# Design review of a nanobody against a GH114 TIM-barrel protein

A tyrosine on a short helix, with a tryptophan about one turn along, marked the site on the target, a glycoside-hydrolase family GH114 TIM-barrel domain-containing protein. All structures and outcomes here were computer predictions, and none was tested by experiment.

Target sequence: MNGGGFRITYQDQLTYNIWLAQEAHARDLSIGLKNDVDQVRDLVSYFDWAINEQCWEYNECNTLQPFITANKAVFNCEYKAHNNCLKAVQSKLSSILAPLELNGKNMKMCNGQGQLVSF

Starting nanobody: QVQLVESGGGSVQAGGSLRLSCAASGNTFRIIRMGWFRQAPGKEREGVAALLSFNDKTYYADSVKGRFTVSLDNAKNTVYLQMNSLKPEDTALYYCAADVLQGGVYAILDDEYDYWGQGTQVTVSA

Backbone model:
Amino acid sequence: MNGGGFRITYQDQLTYNIWLAQEAHARDLSIGLKNDVDQVRDLVSYFDWAINEQCWEYNECNTLQPFITANKAVFNCEYKAHNNCLKAVQSKLSSILAPLELNGKNMKMCNGQGQLVSF
Amino acid sequence: QVQLVESGGGSVQAGGSLRLSCAASGNTFRIIRMGWFRQAPGKEREGVAALLSFNDKTYYADSVKGRFTVSLDNAKNTVYLQMNSLKPEDTALYYCAADVLQGGVYAILDDEYDYWGQGTQVTVSA
């Protein structure tokens, strides 16, 4: 068992995220879904935007398309390398590279022509 | 930045009852998930009961089902474990563990709890 505990189910994680989004909206706050790419289709209607880590590294950015289809922003951050700016432009993701070793320095972004450029 | 403090442990004869409490304090808004765990000497730590506050779902180990009840008082940020019909094999150090909602940060519920208490001893005499 996971540390001797009880495993969180798909439905438990889904219910938690829906509850959290509803609490934010009740307080007139916007809220973004961070990762949780396996539940995007079930959650896109509840969240205002998405933020993602490393979907290019793990080849899972297509899971985020429901947000784009719903005319909601998707922000992506890669840490190691970013060779996918053209795909990011084609997929309408706002994508950056933030090298971990540089601790926030030398950040780059994908521009409108699919090029990785300095801020 | 969050502390969990267990209380309510002690000694009791078989067939008796105890109620454990776990109070969360510090920079906390809501308990999201709580688990009760126990560890007897020479054995691995095992899950006893858990509660998810956002859907009121509860879990119990087969060995305690029907005898133990977990509950939450959100207003006091306190979780309880009511232990009835206690048996000598329930003797263990009991820990609470929790995930709490802290302002500005949300967490994916994973396999590990963020915060753990120090434990409270329960001893059941034959």

Numbering ran sequentially along each chain, without an antibody scheme. In the starting model, the binder's CDR2 lay against target Phe6, Ile8 and the helix bearing Asp12, Tyr16 and Trp19. CDR3 reached target Gln13, Tyr16 and Leu20, while the framework met the glycines near the target's N-terminus. Each candidate was made from the current lead and compared with it.

1. With F54K+L109H, predicted binding deteriorated sharply from that of the starting design. Binder Phe54 in CDR2 had rested on target Thr15, Tyr16 and Trp19, and Leu109 in CDR3 on target Ile8 and Tyr16. The candidate could not be placed reliably, so its contacts were unknown. Putting polar groups against two largely nonpolar patches was a plausible cause, and both changes were dropped.

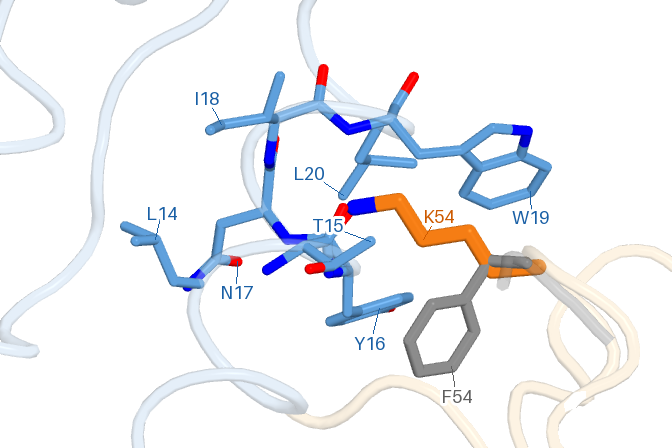
F54K near target Thr15, Tyr16 and Trp19, with the variant laid onto the earlier pose, the old side chain gray, the new one orange and target residues blue. Here and below, any dashes link polar atoms that lie close in one sampled model; the text counts only contacts that most of the models share.

2. In the V105G+L109P variant, modelled recognition of the target was better. CDR3 Val105 had held no steady contact, whereas Gly105 formed backbone-to-backbone hydrogen bonds with target Gly32 and Lys34 on a strand. Pro109 only grazed target Ile8, giving up leucine's packing and its backbone bond to target Gln13. Binder Ile108 took over that bond, the Tyr106 backbone bonded to target Asn17, and Ala107 met target Asp36. Flexible glycine and rigid proline may together have reshaped the loop to fit. This candidate became the current lead.

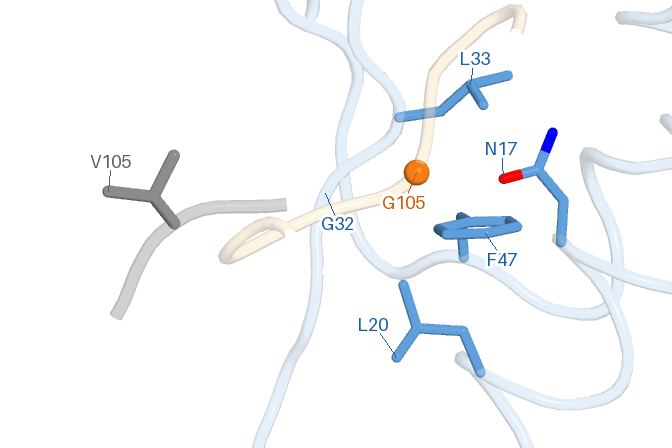
V105G near target Asn17, Leu20, Gly32 and Leu33, with the old binder laid onto the new pose.

3. The Y106F+D111G variant was predicted to bind less tightly than the current lead. CDR3 Tyr106 had packed against target Tyr16; Phe106 kept the backbone bond to target Asn17 but lay against Leu20, Ile31 and Lys34 instead. Binder Asp111 had touched target Asn2, and its replacement only brushed the neighbouring glycines. The pose shifted, and binder Gly105 lost its bond to target Gly32. The new contacts apparently did not repay those losses, and neither change was kept.

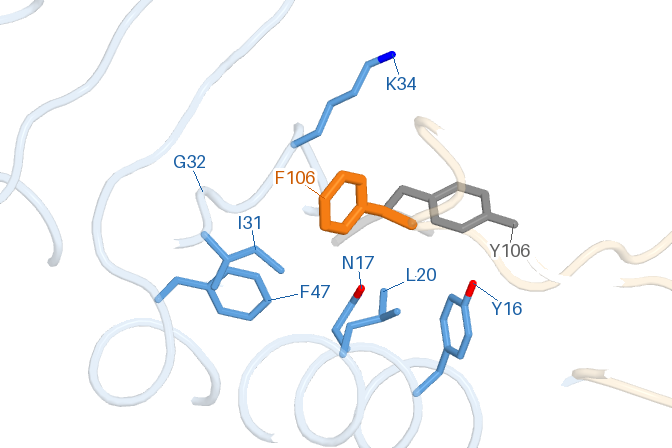
Y106F among target Tyr16, Asn17, Leu20, Ile31 and Lys34.

4. When I108N was introduced, the predicted complex was much weaker. CDR3 Ile108 had packed on target Gln13 and Tyr16 and bonded to Gln13 through its backbone, while Asn108 made no lasting contact. Both strand bonds from binder Gly105 also disappeared. This single change suggested that a nonpolar side chain here anchored the surrounding loop, so isoleucine stayed.

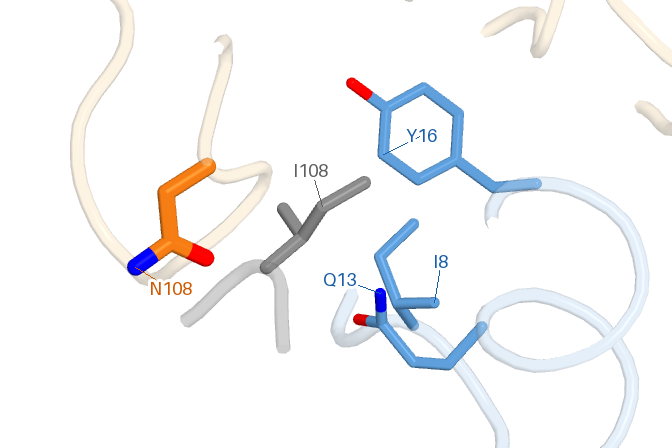
I108N beside target Ile8, Gln13 and Tyr16.

5. For L52I, computed binding deteriorated greatly. CDR2 Leu52 had sat against target Ile8 and Asp12, and the isoleucine version gave no trustworthy pose. The two residues are equal in size and similarly hydrophobic, so shape was the likely issue: isoleucine branches closer to the backbone. No contacts were available to confirm this, and leucine was retained.

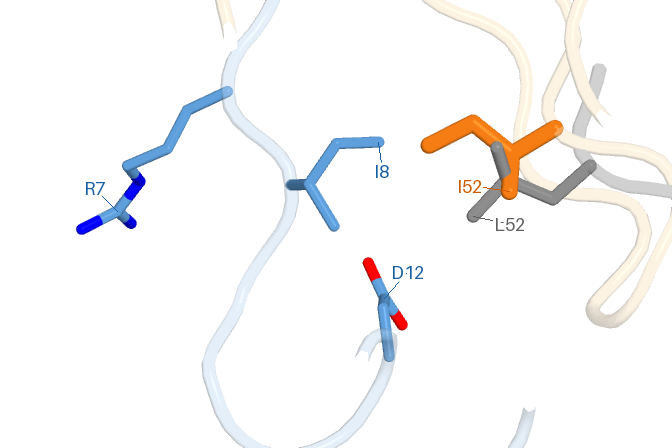
L52I beside target Arg7, Ile8 and Asp12.

6. In the A107Y+D110E variant, predicted recognition was poorer. In CDR3, Tyr107 kept alanine's contact with target Asp36 and added Gln13. Binder Asp110 had packed on target Arg7 and hydrogen-bonded to the Ile8 backbone, whereas the longer Glu110 formed a salt bridge with Arg7 without that bond. Binder Leu101 also left target Trp19. The lost bond may have mattered, but the contacts did not clearly explain the decline. Both changes were set aside.

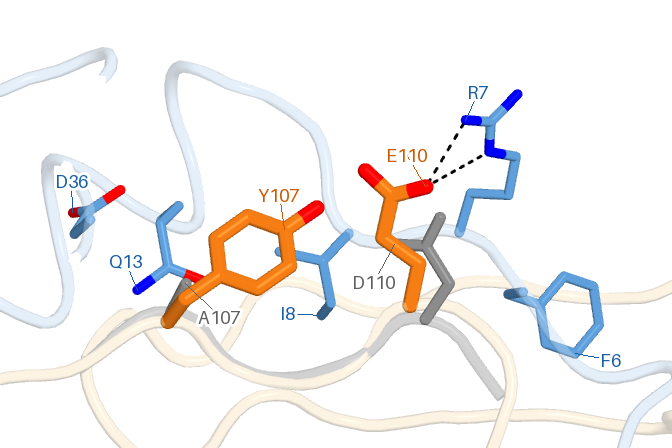
D110E and A107Y with target Arg7, Ile8, Gln13 and Asp36.

7. The A50V+F54W variant was expected to bind more tightly than the current lead. In CDR2, Val50 packed on target Phe6 as alanine had. Trp54 preserved phenylalanine's contacts with target Thr15, Tyr16 and Trp19, extended to Asp12, and hydrogen-bonded to Thr15 and the Asp12 backbone. An indole offers a broad face and an NH donor, which seemed to suit this partly polar helix surface, though valine's share was not isolated. Both changes entered the current lead.

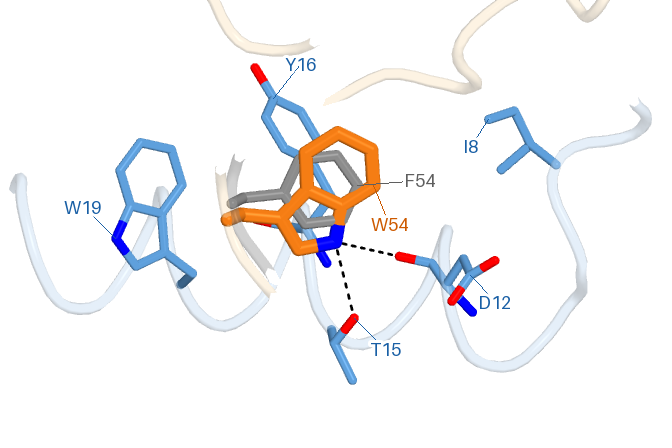
F54W against target Asp12, Thr15, Tyr16 and Trp19.

8. When G104Y was introduced, the modelled complex was tighter. CDR3 Gly104 had only skimmed target Leu20, Ile31 and Gly32, while Tyr104 packed on target Lys34. An aromatic ring can lie along lysine's hydrocarbon stem, and this probably added buried surface beside the strand bonds. Binder Arg30 and Leu101 also gained contact with target Trp19, and Leu52 with target Ile8. The candidate became the current lead.

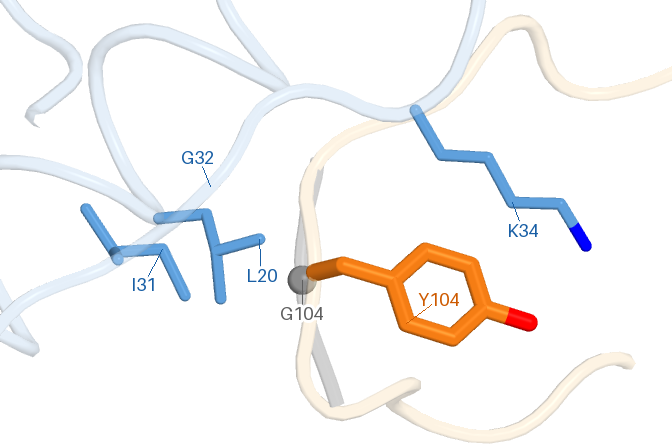
G104Y near target Leu20, Ile31, Gly32 and Lys34.

9. With W54F+G105F, predicted binding deteriorated severely. Binder Phe54 still covered target Thr15, Tyr16 and Trp19 but lacked tryptophan's hydrogen bonds. Binder Phe105 scarcely reached target Leu20 and made neither of glycine's strand bonds. Its neighbours Tyr104 and Tyr106 came away from target Lys34 and Tyr16, respectively. With both CDR2 and CDR3 disturbed, the cost could not be divided between the changes, and both were discarded.

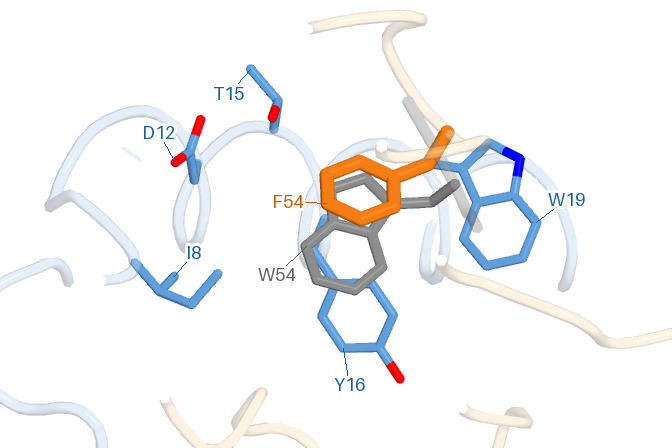
W54F against target Asp12, Thr15, Tyr16 and Trp19.

10. In the L52Y+I108T variant, computed recognition was far poorer. Binder Tyr52 touched target Ile8 and Asp12 as leucine had, but Thr108 kept only a faint hold on target Gln13 and Tyr16. The pose moved, and the Gly105 strand bonds and Tyr104 packing were lost. The resemblance to I108N pointed to the smaller, more polar residue at 108, although the bulkier Tyr52 could have contributed. The current lead stood.

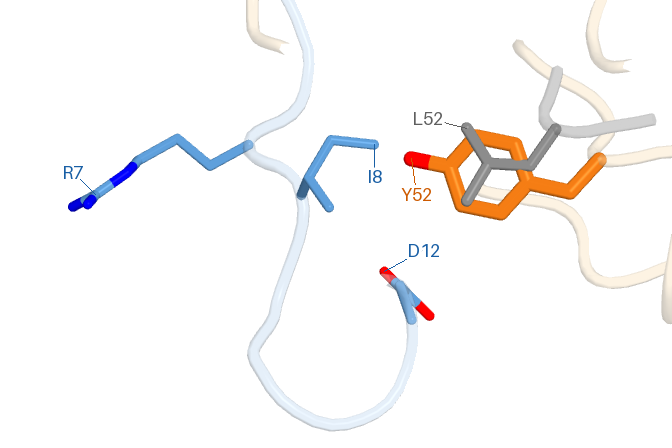
L52Y beside target Arg7, Ile8 and Asp12.

11. The Y59W variant was predicted to bind about as tightly as the current lead. CDR2 Tyr59 had packed on target Phe6 and hydrogen-bonded to Asp12. Trp59 lost the bond but spread over target Gly5 and Phe6, so wider packing may have offset the loss. With no clear gain, tyrosine remained.

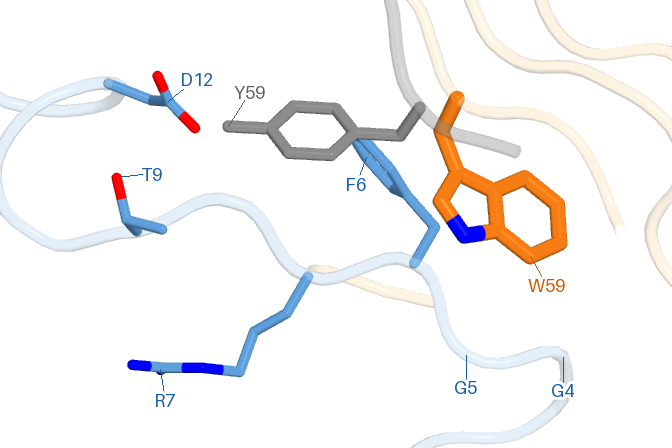
Y59W near target Gly5, Phe6 and Asp12.

12. When L101W+Y106L was introduced, the predicted complex was far weaker. In CDR3, Leu101 had touched target Trp19, while Trp101 lay on Leu20. Binder Leu106 retained the backbone bond to target Asn17 but lost tyrosine's packing on Tyr16, and binder Arg30 left target Trp19. Reduced cover of the helix's two aromatic residues was a possible cause. Neither change was carried forward.

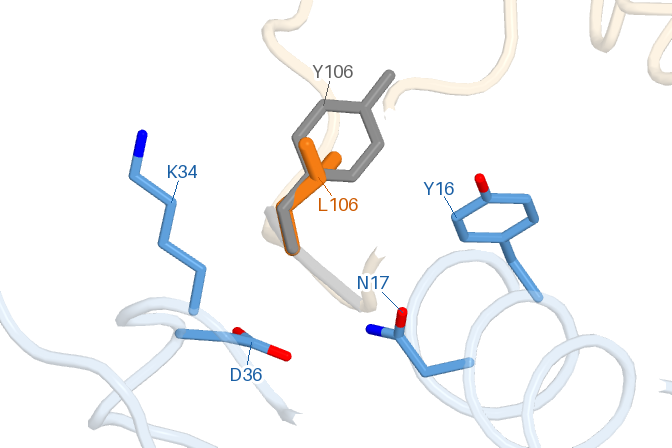
Y106L near target Tyr16, Asn17, Lys34 and Asp36.

13. For G105R, modelled binding deteriorated. Binder Arg105 made a backbone bond to target Tyr16 in place of glycine's bonds to Gly32 and Lys34. Binder Tyr106 moved from target Tyr16 to Lys34, and Ala107 left target Asp36. Valine, phenylalanine and now arginine had all lacked the strand bonds, suggesting that the close approach needed glycine's small size or backbone freedom. Glycine was kept.

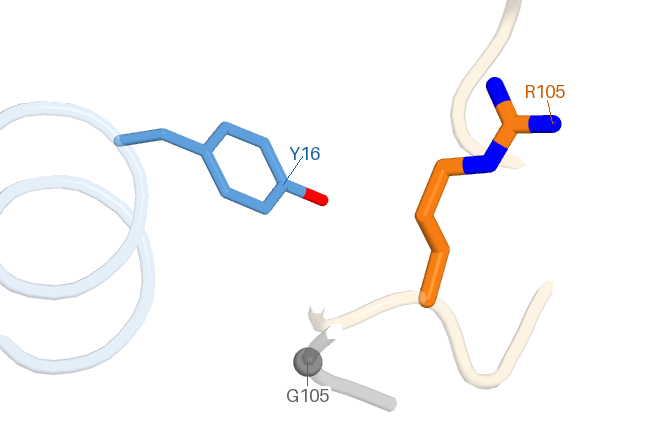
G105R near target Tyr16, with the old binder laid onto the new pose.

14. In the L101F+Y106H variant, predicted recognition was poorer. Binder Phe101, like tryptophan before it, met target Leu20 instead of Trp19. Binder His106 preserved both the packing on target Tyr16 and the backbone bond to Asn17. Its ring might explain why this pair fared less badly than the pair with Leu106, but position 101 differed too. Both changes were dropped.

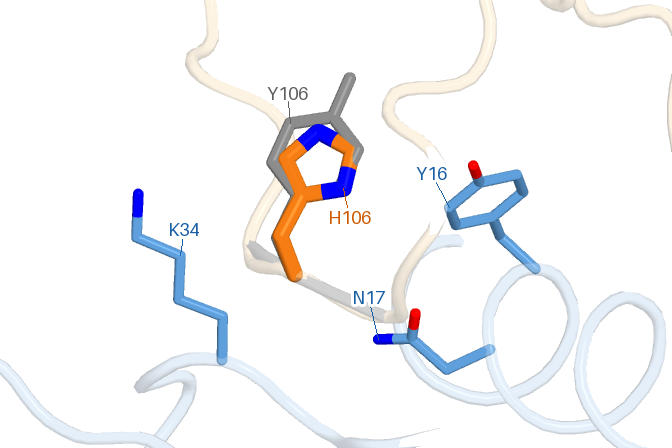
Y106H near target Tyr16, Asn17 and Lys34.

15. The Y59N+P109L variant was predicted to bind much less tightly than the current lead. Binder Asn59 still touched target Phe6 but made no bond to Asp12. Binder Pro109 had held no steady contact, and Leu109 recovered the original contacts with target Ile8, Gln13 and Tyr16. Yet the pose shifted, pulling binder Trp54 from target Asp12 and Leu52 from target Ile8. Proline may have served through loop shape, though the loss of the ring at 59 could also have been responsible. Neither change was adopted.

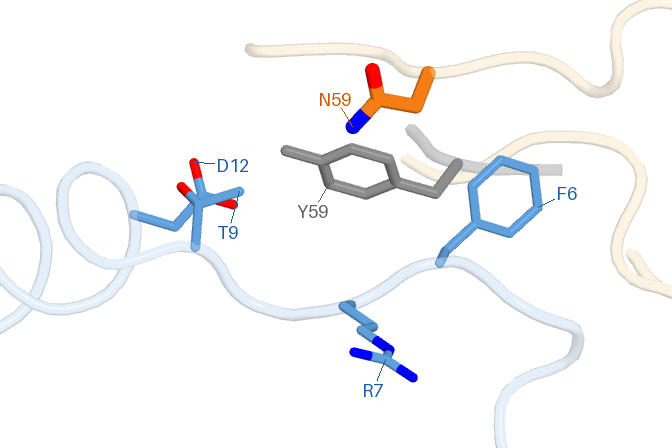
Y59N near target Phe6, Arg7, Thr9 and Asp12.

The best design was candidate 8, carrying A50V+F54W+G104Y+V105G+L109P. Its interface was modelled with confidence, and its predicted binding was far better than that of the starting nanobody.

Final sequence: QVQLVESGGGSVQAGGSLRLSCAASGNTFRIIRMGWFRQAPGKEREGVAVLLSWNDKTYYADSVKGRFTVSLDNAKNTVYLQMNSLKPEDTALYYCAADVLQGYGYAIPDDEYDYWGQGTQVTVSA

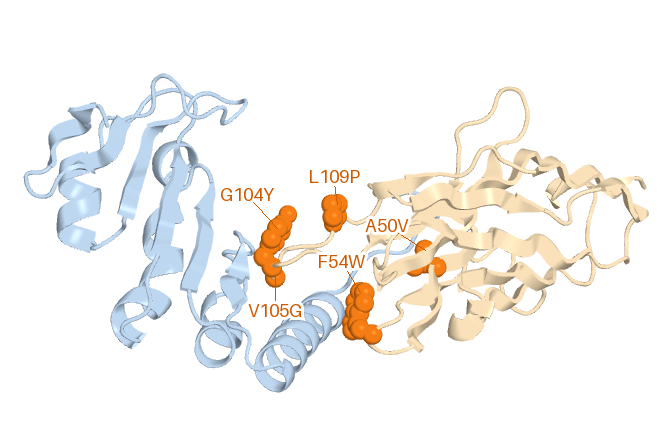
The whole final complex, with the target pale blue, the binder pale orange and the side chains that differ from the start shown as orange spheres.

The predictions favored a binder that held the helix with CDR2 and reached the strand with CDR3. In CDR2, they favored tryptophan at 54 for packing and hydrogen bonding on the helix, leucine at 52 against target Ile8, and a large aromatic at 59 over target Phe6. Binder Asn55, Lys57 and Tyr59 supplied polar partners for target Asp12. In CDR3, they favored glycine at 105 for backbone bonds to target Gly32 and Lys34, tyrosine at 104 against Lys34, and isoleucine at 108 on target Gln13 and Tyr16. Binder Val50, Leu101, Tyr106, Pro109 and Asp110 belonged to the preferred combination but were never varied alone. The clearest things to avoid were a bulky side chain at 105, a small polar one at 108 and isoleucine at 52, along with changes that gained a local contact while displacing the rest of the interface.